Side-chain changes in an antibody Fv against a DHHA1 domain-containing protein

The target, a DHHA1 domain-containing protein from Marinimicrobia bacterium: MGNILSNLTFECDNELAWFIIDKSTLDECDSTPEEVGGLTDFVRTIRGVEVALMILDSGHDTCRINYRSKGKYIINGIAKTLGGGGHPLAAGAVLEGSMETVLPKVLNETKQSLQEQKYQSK

The starting Fv, numbered sequentially along each chain: VH: QVQLQQSGPELVRPGVSVKISCKGSGHKKKMYVSHWVRQSHVKSLEWIGVILLHYGLANYNQRFKGKATMTVDKSSSTAYLELARLTSEDSAIYYCSRSRLAGFAHMEYWGQGTTLTVSS VL: DIMLTQSPLSLPVSLGDQASISCRSSQGLLYGDGNVALEWYLQKPGQSPKLLIYKASNRFSGVPDRFSGSGSGTDFILKISRVEAEDLGVYYCFQSLAVPFTFGGGTKLEIK

Structure prediction before any mutation:
Amino acid sequence: MGNILSNLTFECDNELAWFIIDKSTLDECDSTPEEVGGLTDFVRTIRGVEVALMILDSGHDTCRINYRSKGKYIINGIAKTLGGGGHPLAAGAVLEGSMETVLPKVLNETKQSLQEQKYQSK
Amino acid sequence: QVQLQQSGPELVRPGVSVKISCKGSGHKKKMYVSHWVRQSHVKSLEWIGVILLHYGLANYNQRFKGKATMTVDKSSSTAYLELARLTSEDSAIYYCSRSRLAGFAHMEYWGQGTTLTVSS
Amino acid sequence: DIMLTQSPLSLPVSLGDQASISCRSSQGLLYGDGNVALEWYLQKPGQSPKLLIYKASNRFSGVPDRFSGSGSGTDFILKISRVEAEDLGVYYCFQSLAVPFTFGGGTKLEIK
């Protein structure tokens, strides 16, 4: 099993940092999905990062999505579009589908929203 | 139960480097972060940075960039703090602390401290 | 950097007194998830700091209920309802909202 954070990807001028976690990684680290939510908070604190996104494959054709924002971007609207919700700077969703299906959808919605928010604020 | 053991006191001359260790025992497979904090008579408590023990991903207080380097050895549950180009201003007690990832900013467990004396 | 200013710097008390320690932040510490990113630590003489309160008001495991934290925005208070000898030492507030995380300057609780 590879290093979870070896898959940390930076996009949108390094303002978006995203990573994936599968169920076997949770078992290897003896961690619950709730406990690894703190990893999203940690990634948010990285210099230059404004939005951190975790996509967790929880098995059974289900993925958990977890967002944290440093404040520049509001992310609960993205979560709501994906069928979830939460606070303006901390939100999430649960989607049906495999990682192969869910990941492109979530990334596209996220990037589009951040770009729209950035242009509107100028 | 998590317990943290730091390396012993260091007495060094200016200009050298030192490496302080913080070995943990307890929940070996859980995800933890390790914080480093120093305490001097002049500046009291200063947060140096935090490192994710499983992956070595670190976030530094900008004030200590170039001075401090945090590393980890996951297999032994040991965090390291290396301090470079020491001056008398670096004389302090250096603490490691650890927290579960869910409350990563809550410094729940503390080592005993490592006293660093940089003599002129 | 977020600055935390504690007052008083020294707080002499008699055992059994109520004590109040103030921490003022240079900016608000409420994160957008509804949590307040402020902690309190006690450092007893010759010991490492120990966590007392997290999220401004939550007592950490094993902390006696005579300790209480409160506050919002930029103003926070730690109260000790009846000071005992084991409570003596230096109290620090700490913000975990933004890197670099920062401590207050400390408040020494000591016997009159």
């Amino acid at each position: 099993m590879g290093n979870i954070l070896s898959n940390l990807t930076f996009e949108c001028d390094n303002e978006l940092a995203w990573f994936i976690i599968d169920k076997s990684t949770l078992d290897e680290c003896d961690s619950t999905p709730e406990e690894v939510g703190g990893l999203t908070d940690f990634v948010r604190t990285i210099r230059g990062v404004e939005v951190a996104l975790m996509i967790l494959d929880s098995g059974h054709d289900t993925c958990r999505i977890n967002y944290r924002s440093k404040g520049k971007y509001i992310i609960n609207g993205i979560a709501k579009t994906l069928g979830g919700g939460g606070h303006p700077l901390a939100a999430g969703a649960v989607l049906e589908g495999s990682m192969e299906t869910v990941l492109p959808k979530v990334l596209n919605e996220t990037k589009q929203s951040l770009q729209e928010q950035k242009y509107q604020s100028k | 139960q998590v317990q943290l053991q730091q390396s012993g006191p260091e007495l060094v001359r200016p200009g050298v480097s030192v490496k302080i260790s913080c070995k943990g025992s307890g929940h070996k497979k859980k995800m933890y972060v390790s914080h480093w904090v120093r305490q001097s008579h002049v500046k009291s408590l200063e947060w140096i940075g935090v490192i994710l023990l499983h992956y070595g991903l670190a976030n530094y207080n900008q004030r200590f960039k170039g001075k401090a380097t945090m590393t980890v050895d996951k297999s032994s549950s040991t965090a390291y703090l290396e301090l470079a180009r020491l001056t008398s201003e670096d004389s302090a007690i250096y603490y490691c602390s650890r927290s579960r990832l869910a409350g990563f900013a809550h410094m729940e467990y503390w080592g005993q401290g490592t006293t660093l004396t940089v003599s002129s | 950097d977020i600055m935390l200013t504690q007052s008083p710097l020294s707080l002499p008390v008699s055992l059994g007194d109520q004590a109040s320690i103030s921490c003022r932040s240079s900016q608000g510490l409420l994160y957008g998830d509804g949590n307040v990113a402020l902690e309190w630590y006690l450092q007893k003489p010759g010991q490492s700091p120990k966590l007392l309160i997290y999220k401004a008001s939550n007592r950490f495991s094993g902390v006696p209920d005579r300790f209480s934290g409160s506050g919002s925005g930029t103003d926070f208070i730690l109260k000790i309802s009846r000071v005992e000898a084991e409570d003596l030492g230096v109290y620090y507030c700490f913000q975990s909202l933004a890197v670099p995380f920062t401590f207050g300057g400390g408040t020494k609780l000591e016997i009159k």

All structures and binding outcomes here were computed, not measured.

1. VH H54Q+L101I and VL N35H came together. VH His54 (CDR-H2) had rested on target Cys29, VH Leu101 (CDR-H3) on target Gly38 and Leu39, while VL Asn35 (CDR-L1) had no lasting partner. According to the structural model, the combination greatly increased binding, and it became the incumbent. VH Ile101 reached target Phe42 as well, and VL Tyr31 gained a hydrogen bond to target Asp41. VH Gln54 and VL His35 made no persistent contact. Isoleucine may have fitted the hydrophobic helix face better, but no change was tested alone.

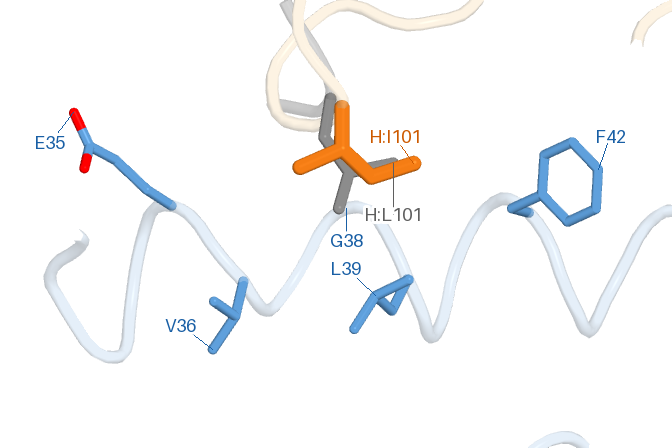
VH L101I beside target Gly38, Leu39 and Phe42, with the old side chain gray, the new one orange and target residues blue. In every panel, a dashed line is a polar contact in that particular model; a bond that most other predictions lack is treated as absent in the text.

2. The next step was VH N59I with VL G32I+V99Y. VH Asn59 (CDR-H2) had hydrogen-bonded to target Thr45 and touched Ile46. VL Gly32 (CDR-L1) had grazed target His87, Leu89 and Ala90, and VL Val99 (CDR-L3) had leaned on target Thr45. The variant looked like a worse binder than the incumbent in the model. All three new residues found hydrophobic contacts, and VL Tyr99 bonded to the target Phe42 backbone. However, the Thr45 hydrogen bonds vanished and VH Lys30 switched its salt bridge from target Glu35 to Asp30. The new packing perhaps failed to repay the disturbed polar contacts.

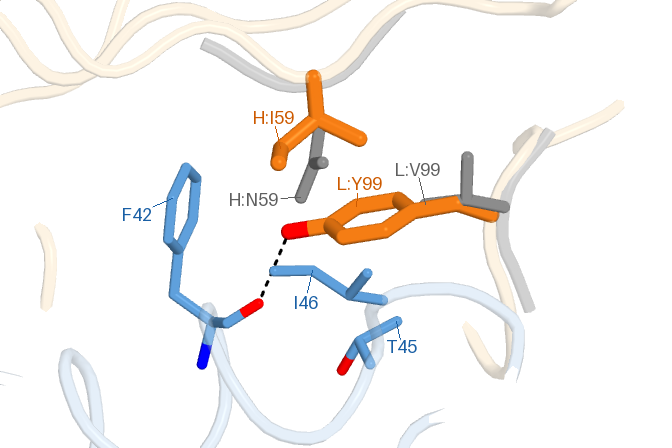
VH N59I and VL V99Y near target Phe42, Thr45 and Ile46, with the old binder overlaid on the new pose.

3. VH F104H replaced a CDR-H3 ring that had lain against target Asp41, Phe42 and Thr45. Under this change, the interface was predicted to become much weaker. VH His104 held no stable contact, and VH Lys30 lost its bonds to target Asp30 and Glu35. A smaller, more polar ring probably could not cover the hydrophobic surface around target Phe42.

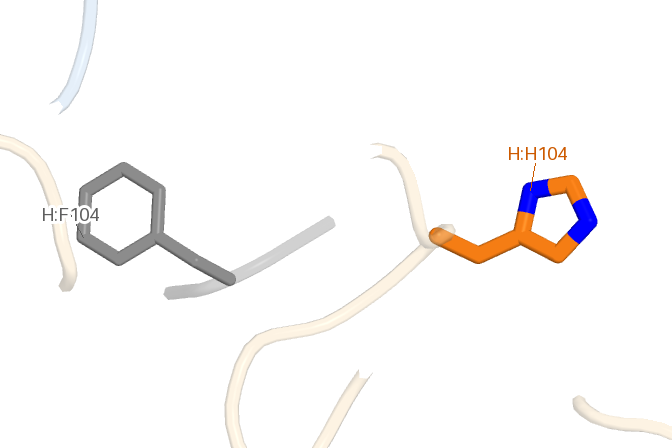
VH F104H, with the old binder overlaid on the new pose and no target residue near enough to draw.

4. VL D33G removed a CDR-L1 side chain that had only brushed target His87 and Ala90. The prediction was a looser binder than the incumbent. Glycine brushed the same residues, so the contacts did not explain the loss. It may have made the loop too flexible.

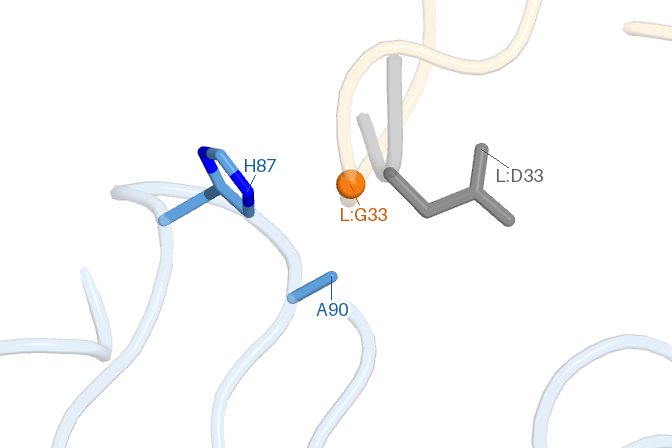
VL D33G beside target His87 and Ala90.

5. VH Y55K was combined with VL D33T+V99D. VH Tyr55 (CDR-H2) had covered target Asn3, Ile4 and Leu5, VL Asp33 had sat at the edge of target His87 and Ala90, and VL Val99 had met target Thr45. According to the model, binding decreased sharply. The new residues only skimmed the target, and VH Asn59 lost a hydrogen bond to target Thr45. Placing charges where nonpolar packing had been was a plausible cost, though no single change could be blamed.

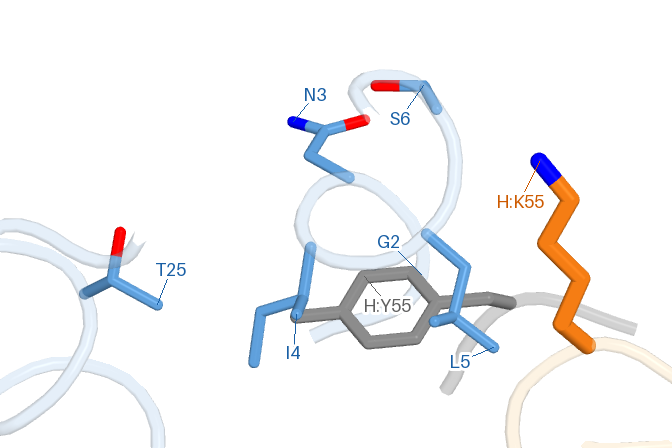
VH Y55K beside target Asn3, Ile4, Leu5 and Ser6.

6. This step joined VH N59S+F104Y to VL Y31Q. VH Asn59 had engaged target Thr45 and Ile46, and VH Phe104 target Asp41, Phe42 and Thr45. VL Tyr31 (CDR-L1) had both lain against and hydrogen-bonded to target Asp41 and Arg44. The modelled variant looked like a far worse binder than the incumbent. VH Ser59 kept the hydrogen bonds but not the packing, VH Tyr104 kept the ring's contacts, and VL Gln31 hardly reached its partners. Losing the VL tyrosine, which offered both a flat surface and a hydroxyl, was the leading suspect, though it was not isolated.

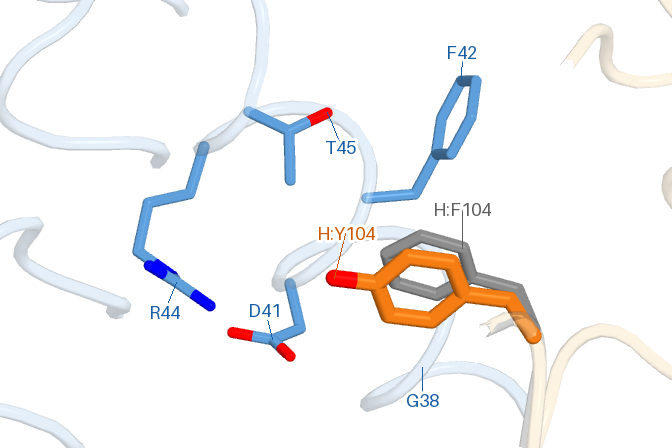
VH F104Y among target Asp41, Phe42, Arg44 and Thr45.

7. VH I101T altered the residue seated on target Gly38, Leu39 and Phe42. The interface was expected to become much weaker under this change. Threonine formed a hydrogen bond to the target Glu35 backbone but gave up the packing. Since both residues are beta-branched, the site apparently needed nonpolar bulk more than branching alone.

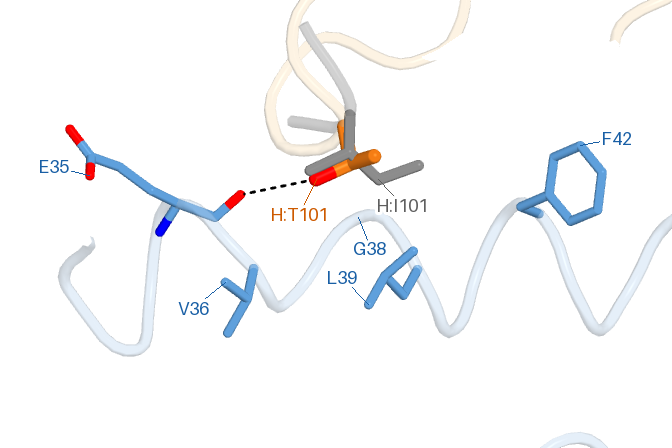
VH I101T near target Glu35, Gly38, Leu39 and Phe42.

8. VH M31I changed a CDR-H1 residue that had touched target Cys29 and Leu39. The binder was predicted to be tighter than the incumbent, and replaced it. VH Ile31 kept both partners and added target Ile4, while VH Leu52 picked up target Leu5. The stiffer, branched side chain probably filled this hydrophobic patch better than flexible methionine.

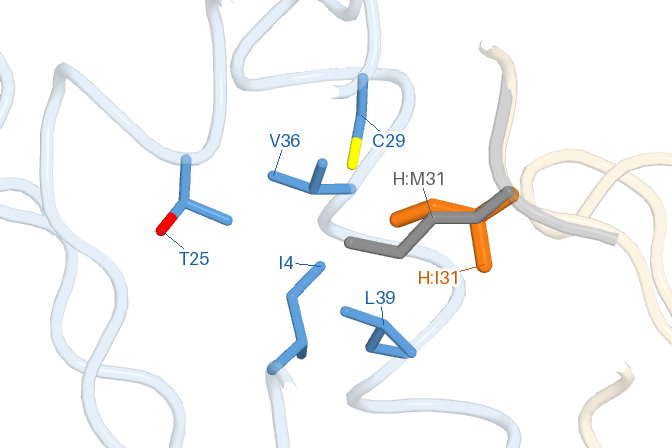
VH M31I among target Ile4, Cys29 and Leu39.

9. VH Y55A trimmed away a ring that by then lay on target Asn3 and Ile4. According to the structural model, the change increased binding, and it was carried forward. Alanine made little contact itself, but VH Gln54 settled against target Ile4 and VH Lys29 against target Glu28. A small, neutral residue may have let the neighbors sit closer, which the long, charged lysine of step 5 would not necessarily have done.

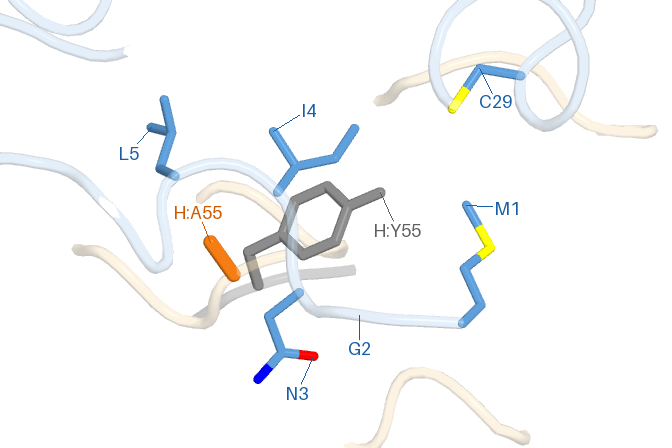
VH Y55A beside target Asn3, Ile4 and Leu5.

10. VL G32I was tried alone, at the glycine that skirted target His87, Leu89 and Ala90. In the model, the variant looked like neither a better nor a worse binder, so the incumbent stayed. Isoleucine nestled against target Arg44, Arg68, Leu89 and Ala90, yet the extra contact brought no evident gain. This hinted that the loss in step 2 came from the other changes, although the background had since changed.

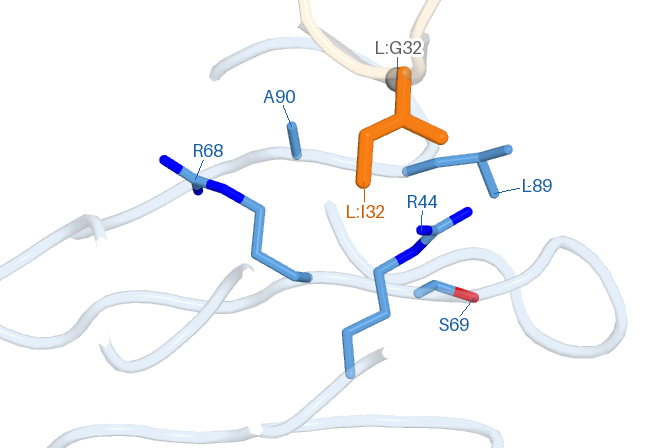
VL G32I among target Arg44, Arg68, Leu89 and Ala90.

11. VL V99A shortened the side chain resting on target Thr45. The interface was predicted to become neither stronger nor weaker, and valine was retained. Alanine scarcely reached Thr45, but VH Phe104 now touched it and VH Gln62 hydrogen-bonded to target Arg47. The valine contact seemed minor or easily compensated.

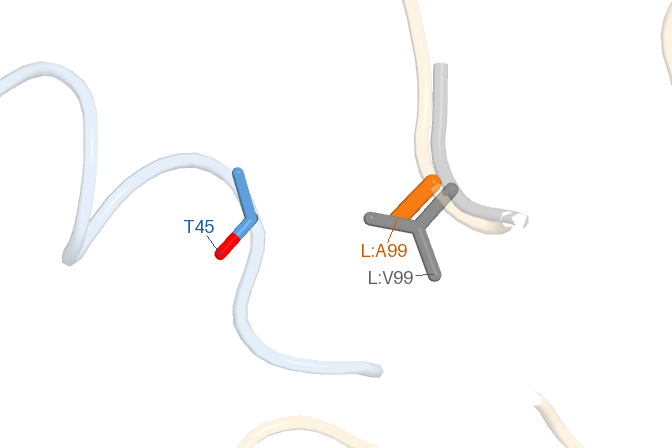
VL V99A beside target Thr45.

12. VH I31N+N59M came with VL V99T. VH Ile31 had sat among target Ile4, Cys29 and Leu39, VH Asn59 had bonded to target Thr45 and touched Ile46, and VL Val99 had adjoined Thr45. The computed outcome was a far looser binder than the incumbent. The Fv shifted on the target, VH Asn31 lost the hydrophobic patch, and VH Met59 traded its hydrogen bond for contact with target Phe42. VL Thr99 gained bonds to the target backbone at Thr45 and Arg47. These apparently could not offset the losses, though the shift made individual effects hard to assign.

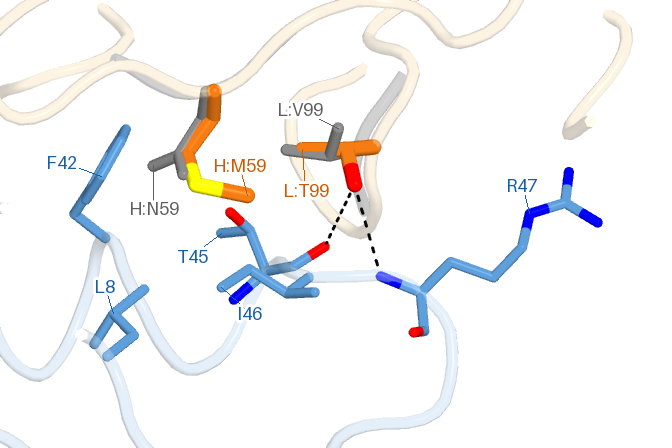
VH N59M and VL V99T near target Phe42, Thr45, Ile46 and Arg47, with the old binder overlaid on the new pose.

13. VL G32A added a methyl group to the glycine bordering target His87, Leu89 and Ala90. According to the model, binding was essentially unaffected, and the incumbent stood. Alanine rested on target Leu89. As with isoleucine, this edge seemed to accept a nonpolar side chain without rewarding it.

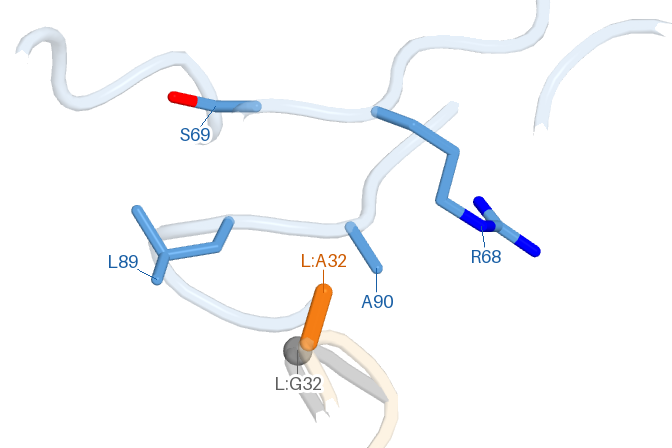
VL G32A near target Leu89 and Ala90.

14. VH F104H was tried on the current incumbent, where the phenylalanine lay against target Asp41 and Phe42. The variant looked like a far worse binder in the prediction. Histidine again failed to hold the target, and VH Lys29 came away from target Glu28 and Asp30. The gains elsewhere had evidently not made the phenyl ring dispensable.

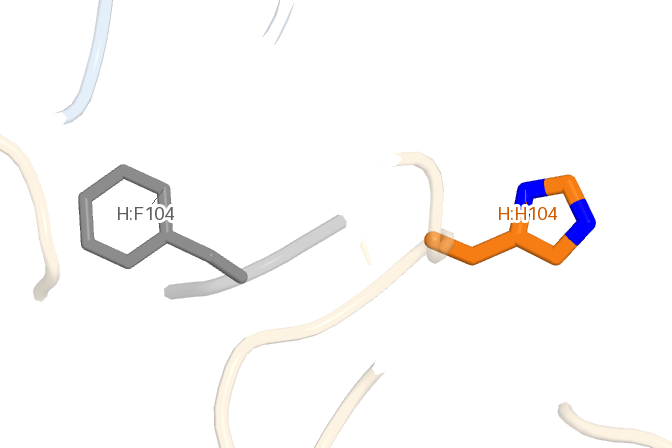
VH F104H, with the earlier binder overlaid on the new pose and no target residue within drawing range.

The best design was the incumbent from step 9, carrying VH M31I+H54Q+Y55A+L101I and VL N35H. Its interface was modelled with confidence, and it was predicted to bind far better than the start.

Its sequence: VH: QVQLQQSGPELVRPGVSVKISCKGSGHKKKIYVSHWVRQSHVKSLEWIGVILLQAGLANYNQRFKGKATMTVDKSSSTAYLELARLTSEDSAIYYCSRSRIAGFAHMEYWGQGTTLTVSS VL: DIMLTQSPLSLPVSLGDQASISCRSSQGLLYGDGHVALEWYLQKPGQSPKLLIYKASNRFSGVPDRFSGSGSGTDFILKISRVEAEDLGVYYCFQSLAVPFTFGGGTKLEIK

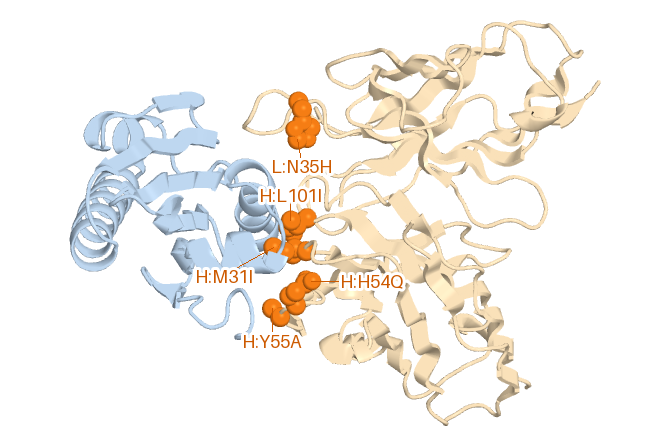
The final complex, with the target pale blue, the binder pale orange and side chains that differ from the start as orange spheres.

For this target, the predictions favored nonpolar cover over the helical surface at Gly38, Leu39 and Phe42. That meant isoleucine at VH 101 and phenylalanine at VH 104, supported by VH Val33, Val50, Leu52 and Leu57. Isoleucine at VH 31 extended the cover to target Ile4 and Cys29, while VH 55 did best with a small residue.

Around this core, the favored design kept VH Lys30 paired with target Glu35, VH Asn59 with target Thr45, and VL Tyr31 with target Asp41 and Arg44, although none was tested alone. VL 32 accepted alanine or isoleucine, and VL 99 alanine, without predicted benefit. The predictions argued against histidine at VH 104, threonine at VH 101 and glycine at VL 33, and more broadly against giving up core packing for a new hydrogen bond.